Student: The target is a COG4315 family predicted lipoprotein from Actinomycetes: MATSKLGKVIVDAKGMTVYYFTPDTAGSGKSACSGKCLTAWPAVVPSATVPTATGVSAKLGAITRDDGTKQATVDGRPVYTFAFDKAPGDVTGQGDKGVWWVISPDGAQIGG

The starting nanobody, numbered sequentially along its chain, is: QVQLVESGGGLVQAGGSLRLSCAASGSTSSIYYTGWYRQAPGKQRELVAVIDSKGRTVYADSVEGRSTISSDNAKNTVYLQLSSLKPEDTAVYYCNALLFDLRRLGFSGDYWGQGTQVTVSS

Predicted structure:
Amino acid sequence: MATSKLGKVIVDAKGMTVYYFTPDTAGSGKSACSGKCLTAWPAVVPSATVPTATGVSAKLGAITRDDGTKQATVDGRPVYTFAFDKAPGDVTGQGDKGVWWVISPDGAQIGG
Amino acid sequence: QVQLVESGGGLVQAGGSLRLSCAASGSTSSIYYTGWYRQAPGKQRELVAVIDSKGRTVYADSVEGRSTISSDNAKNTVYLQLSSLKPEDTAVYYCNALLFDLRRLGFSGDYWGQGTQVTVSS
């Protein structure tokens, strides 16, 4: 996890902010973001996800996408980075279209 | 439904510049991002750049520093300025728009133009 202007948030292995997508259903094993959606919101690869030495209490997991690739989950919800975030600490995807939200270390959605 | 029409392609010498245009019509308020892609003969189609409805941009590494994507929302037109062109930039350039449906809170599909040829001579 890392500290942002929105507080402590879950980040990927490169320190880039990680987001939930509201149409995803926790525990369903499915992602509603496919095709060209992934150009803007790349799926987080499980082996490159959250630093294990931080205070992340949320349950981390993975799903297998329809194309056979793996995607990380936080509390059973698939997670993404935002292609338009340019550097660690950016949270420019927060609140996008009312459906993209950053994640606190305990897995809670921040905002919405 | 969105229709996309590309223009501005042509023959240009290496080191030269071109500005490509993508004019959108139809349900343009649903556009989430507009992207430029290119496909050289015998190659896979590859991303060049995207711009979202807020003007934020992403560029492929192959064109970083040599291209600028911009938009004129009043004209529903997205531009790709190509500069310092190299023969390897020769390709058909395609405009693509991804739509987001606020009522369904999800992406509702994408649309492609017919393409415009860019040829860079040495």

All structures and binding effects here are computational predictions, not measurements.

Do N96→S and L102→I, both in CDR3, make the nanobody a weaker binder?

Tutor: No, a stronger one, as predicted. N96 only grazes the target's K36, whereas the shorter serine hydrogen-bonds to it. L102 brushes the target's K97, and isoleucine makes no lasting contact. The new bond is a plausible cause, though the mutations come together. This mutant becomes the working design.

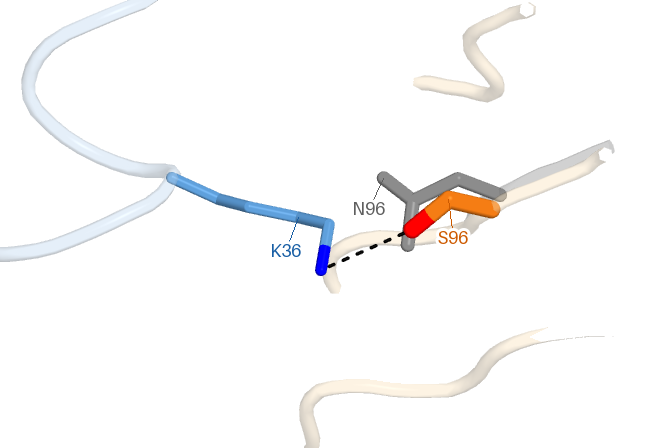
N96→S beside target K36, with the old side chain gray, the new one orange and target residues blue. Dashes in these pictures mark polar contacts in a single prediction; only those that persist from model to model count as bonds in the text.

Student: Is complex formation favoured or disfavoured by L98→M, F100→Y and F107→P in CDR3?

Tutor: Strongly disfavoured in the model, so the working design stays. In it, L98 rests on the target's K36, F100 on K97 and V99, and F107 on F21, C37 and W100. The mutant cannot be placed reliably, but proline removes an aromatic ring and constrains the loop, which may cost that hydrophobic patch.

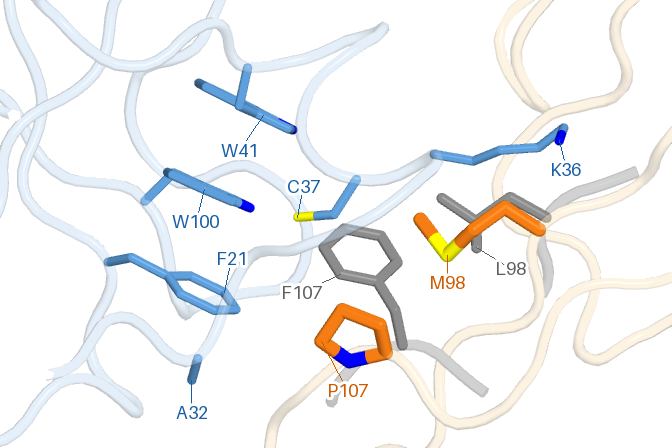
F107→P and L98→M near target F21, K36, C37 and W100.

Student: Is binding better after Y33→D, S96→N and L105→R, or not?

Tutor: Not. It's predicted to be worse. Y33, in CDR1, hydrogen-bonds to the target's K36 backbone and covers K36, T39 and A40 on a helix; aspartate merely skims A40. N96 still touches K36, but serine's hydrogen bond goes, as does binder D110's salt bridge to that lysine. R105 improves on leucine's faint contacts, bonding to the target's G98 backbone and leaning on V99, apparently without repaying the losses.

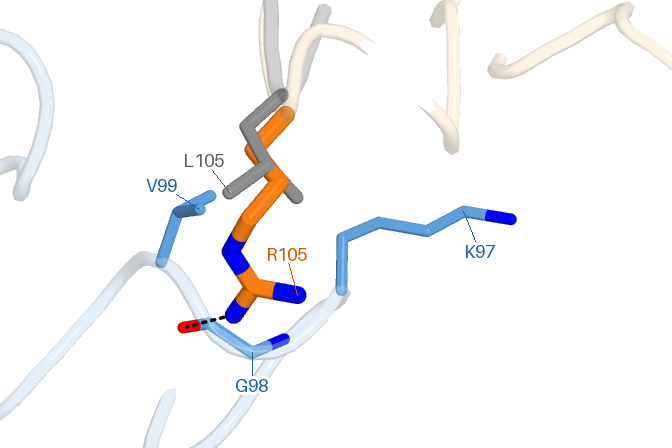
L105→R beside target K97, G98 and V99.

Student: Do Y32→L in CDR1 and D52→N in CDR2 weaken binding?

Tutor: Yes, greatly, by prediction. Y32 hydrogen-bonds to the target's W41 and D96 and lies against D96 and K97, while D52 touches the target's F84. No dependable arrangement emerges for the mutant, but leucine's side chain cannot make those hydrogen bonds, a likely cost.

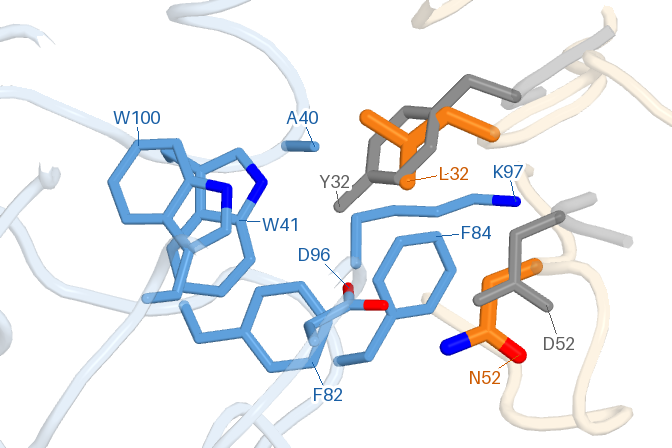
Y32→L and D52→N near target W41, F84, D96 and K97.

Student: Do D52→F, L98→D and F100→W favour or disfavour the complex?

Tutor: They are computed to disfavour it heavily. With the mutant's position uncertain, I can only infer why. Larger rings may crowd the target's F84 at binder position 52, and K97 and V99 at position 100. Aspartate at 98 could pair with the target's K36, but gives up leucine's nonpolar contact there.

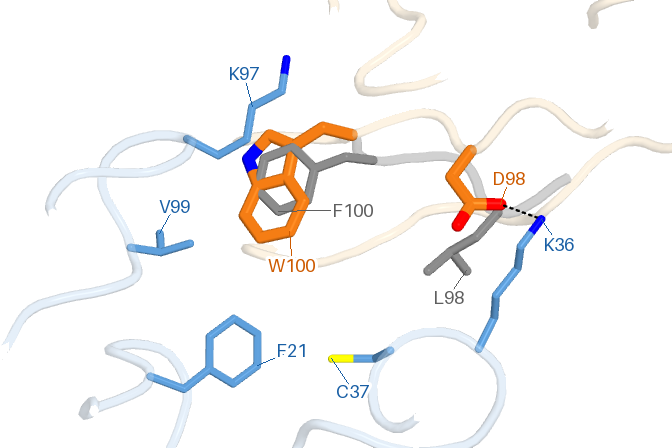
F100→W and L98→D near target K36, K97 and V99.

Student: Is binding better with R56→T, A97→Y and F107→W?

Tutor: No, it's expected to be far worse. R56, in CDR2, lies across the target's F82 and F84, hydrogen-bonds to the T92 backbone and forms a salt bridge with D96. Threonine has neither that reach nor that charge. Tyrosine replaces a small residue just brushing target K36, and tryptophan may overfill F107's site. The mutant has no trustworthy placement to test these ideas.

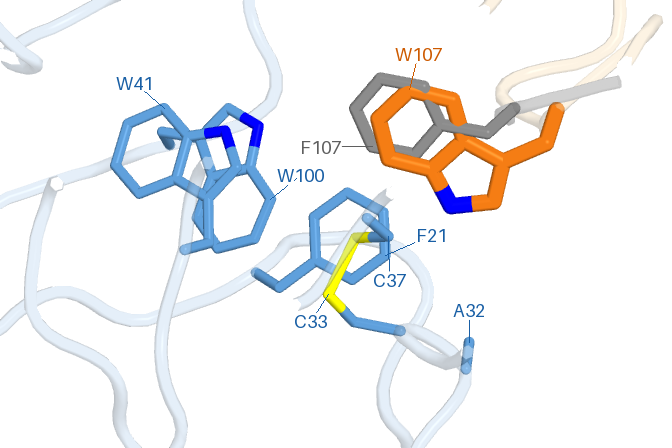
F107→W near target F21, C37, W41 and W100.

Student: Do T57→Y, V58→F and L98→F make it a weaker binder?

Tutor: No, the prediction is a stronger one. F58 keeps valine's contacts with the target's A83 and F84 and extends to T39. F98 keeps leucine's contact with K36 and adds C37. Position 57 bonds to the target's K86 through its backbone, both before and after. The broader nonpolar surfaces probably help, though no mutation is tested alone. This is now the working design.

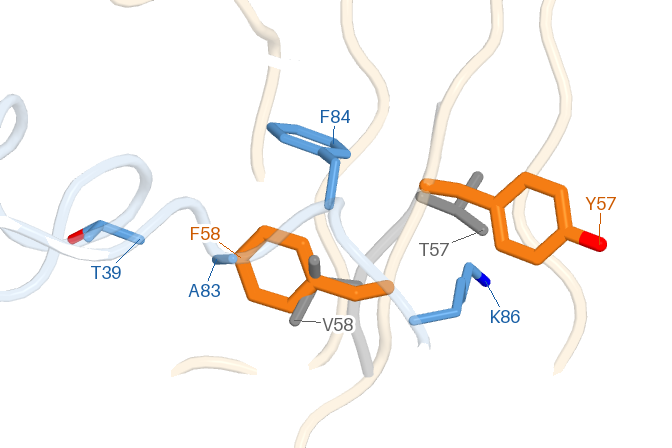
V58→F and T57→Y beside target T39, A83, F84 and K86.

Student: Is complex formation favoured or disfavoured by Y57→W and F98→M?

Tutor: Sharply disfavoured, the model says. W57 retains the backbone bond to the target's K86 and adds side-chain contact with it, and binder L105 settles against V99. M98 stays on the target's K36 but loses C37. Those modest changes don't explain so large a drop.

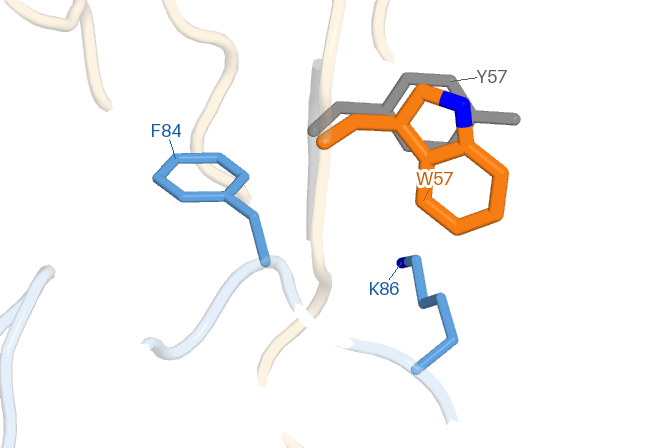
Y57→W beside target F84 and K86.

Student: Is binding better after R56→T, F98→W and I102→W, or not?

Tutor: Not. Predicted binding is much worse. T56 keeps only the target's F84, giving up F82, the T92 hydrogen bond and the D96 salt bridge. W98 loses C37, and binder F107 slips off F21. W102 finds the target's P23 and V99, where isoleucine had no stable contact, but that seems poor compensation for arginine's network.

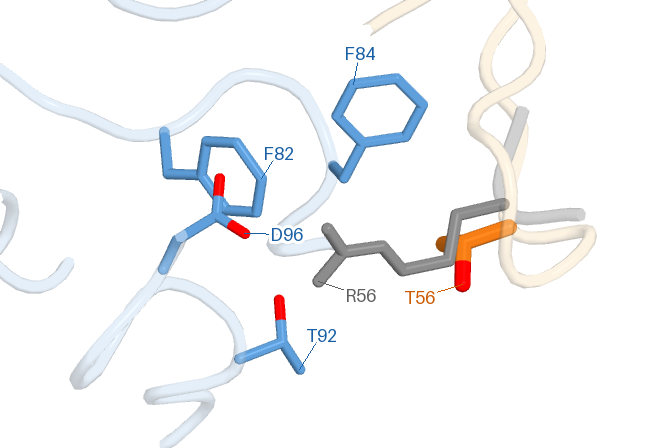
R56→T beside target F82, F84, T92 and D96.

Student: Do Y33→T, L105→V and F107→Y weaken the binder?

Tutor: Yes, severely in the model. T33 touches the target's F84 instead of holding the helix at K36, T39 and A40. Y107 leaves the F21, C37 and W100 patch, perhaps because a hydroxyl suits it poorly. V105 meets the target's P23 and binder F100 picks up F21, yet the mutant has lost both aromatic footholds.

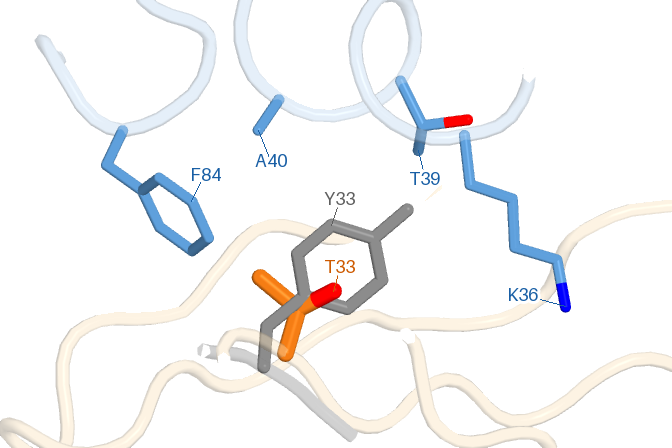
Y33→T near target K36, T39, A40 and F84.

Student: Is the complex favoured or disfavoured by Y32→N and F100→K?

Tutor: Strongly disfavoured, by prediction, and the mutant's orientation is unresolved. Asparagine can hydrogen-bond, but may be too short to bridge the target's W41 and D96 as tyrosine does. Lysine replaces the ring lying on the target's K97 and V99 with a positive charge, which K97 might repel.

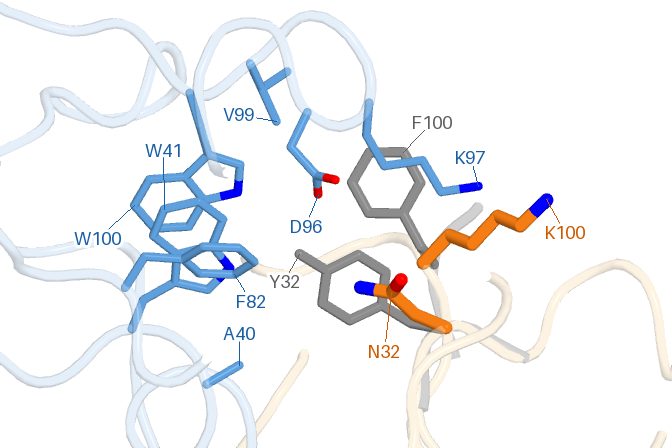
Y32→N and F100→K laid onto the working design's pose, near target W41, D96, K97 and V99.

Student: Does binding improve with Y33→F, R56→F and F107→D?

Tutor: No, it's computed to be far worse. F33 still covers the target's K36, T39 and A40 but lacks the hydroxyl for the backbone bond. F56 touches F84 and T92 without arginine's polar links, and binder K54 also loses its salt bridge to D96. Charged D107 abandons the hydrophobic patch. Binder F100 and L105 reach F21, and I102 reaches P23, seemingly to little benefit.

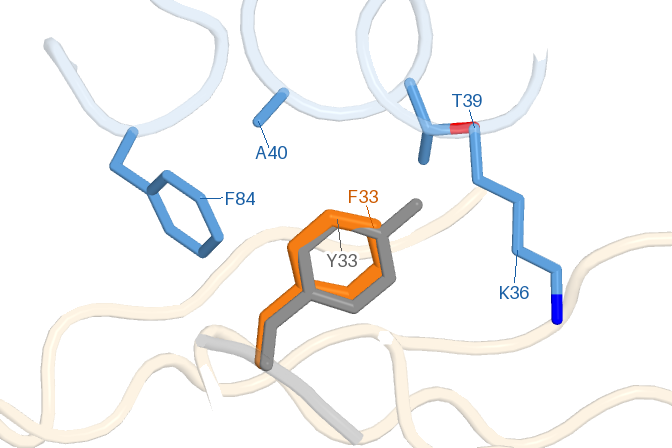
Y33→F beside target K36, T39, A40 and F84.

Student: Do D52→N, F107→L and D110→E make it a weaker binder?

Tutor: Yes, weaker, as modelled. N52 still touches the target's F84, but L107 cannot hold phenylalanine's patch, so being hydrophobic may not suffice. E110 touches the target's K36 without aspartate's salt bridge, despite the same charge. Binder K54's bridge to D96 goes too, although Y37 gains a hydrogen bond to K36. Since this milder loss includes N52, leucine looks the likelier culprit in the earlier Y32→L, D52→N mutant.

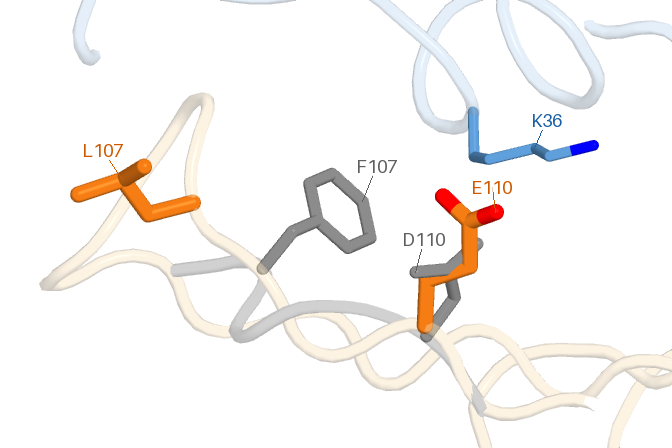
F107→L and D110→E with target K36, the old binder laid onto the new pose.

Student: Is complex formation favoured or disfavoured by Y32→Q and F98→Y?

Tutor: Heavily disfavoured in the prediction. Q32 keeps the hydrogen bond to the target's D96 and the contact with K97, but loses W41. Y98 meets K36 and C37 as phenylalanine does, yet binder F107 loses F21 and C37. The added hydroxyl may disturb that neighbouring ring, or the change at 32 may shift the fit.

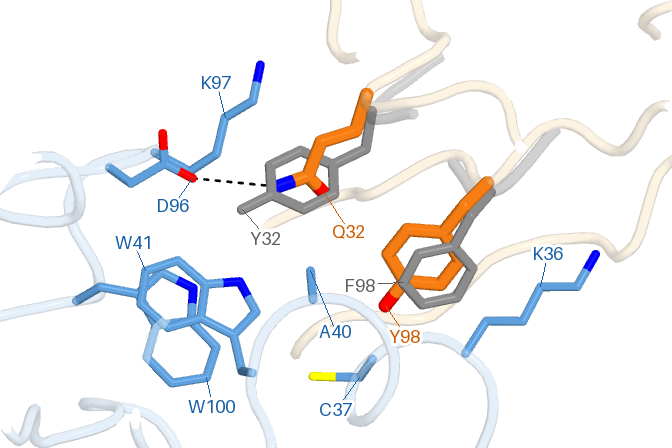
Y32→Q and F98→Y near target K36, C37, W41, D96 and K97.

Student: Is binding better after R56→P, F58→Y and D110→T, or not?

Tutor: Not. It's expected to be far worse, with no credible bound arrangement. Proline and threonine cannot form the salt bridges to the target's D96 and K36, respectively, which could explain it. What an added hydroxyl does beside the target's T39, A83 and F84 remains unclear.

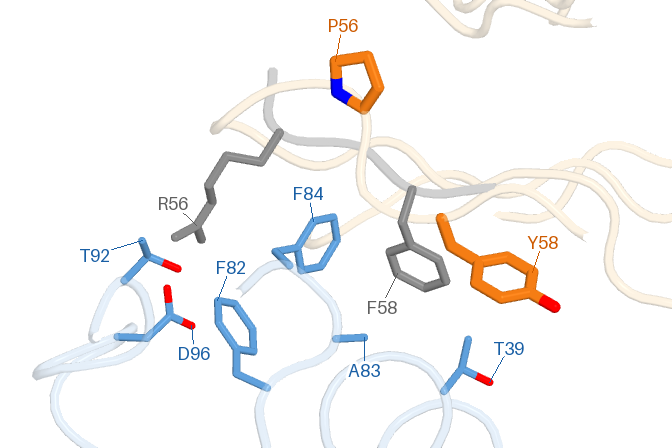
F58→Y and R56→P laid onto the working design's pose, near target T39, F82, F84 and D96.

Student: Do F100→Y and L105→I weaken binding?

Tutor: Yes, predicted binding is weaker. Y100 keeps the target's K97 but loses V99, and binder Y37 comes away from K36. I105, like leucine, only skims the target's P23 and V99, so the more polar ring at 100 is the likelier cause.

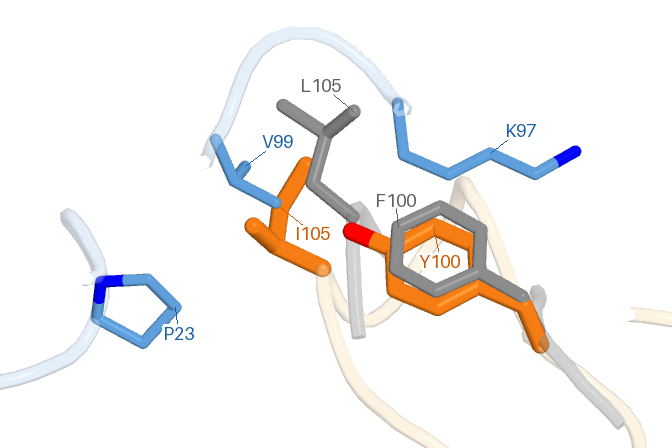
F100→Y and L105→I beside target P23, K97 and V99.

Student: Which design comes out best overall?

Tutor: The working design carrying T57→Y, V58→F, N96→S, L98→F and L102→I. It is predicted to bind far better than the start, with moderate confidence in its interface. Its sequence is: QVQLVESGGGLVQAGGSLRLSCAASGSTSSIYYTGWYRQAPGKQRELVAVIDSKGRYFYADSVEGRSTISSDNAKNTVYLQLSSLKPEDTAVYYCSAFLFDIRRLGFSGDYWGQGTQVTVSS

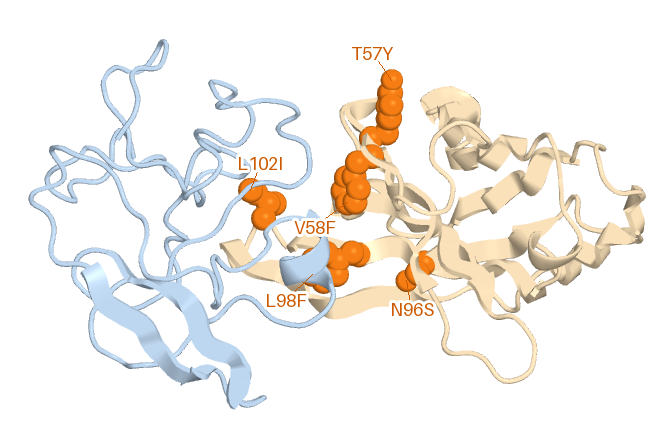
The final complex, with the target pale blue, the binder pale orange and side chains that differ from the start as orange spheres.

Student: What does this target want from a binder?

Tutor: The predictions favour tyrosines that both cover surface and hydrogen-bond: Y32 at the target's W41 and D96, and Y33 along the K36 helix. They favour phenylalanines on nonpolar surfaces: F58 at A83 and F84, F98 at K36 and C37, F100 at K97 and V99, and F107 at F21, C37 and W100. Charges pair up, with binder K54 and R56 facing the target's D96, and binder D110 facing K36, where a small polar residue at 96 also seems useful.

They argue against shortening Y32, Y33 or R56, removing those charges, or giving the phenylalanines hydroxyls, charges or extra bulk. New contacts from binder positions 102 and 105 never make up for losses elsewhere. Because every mutant combines mutations, each of these preferences is an inference.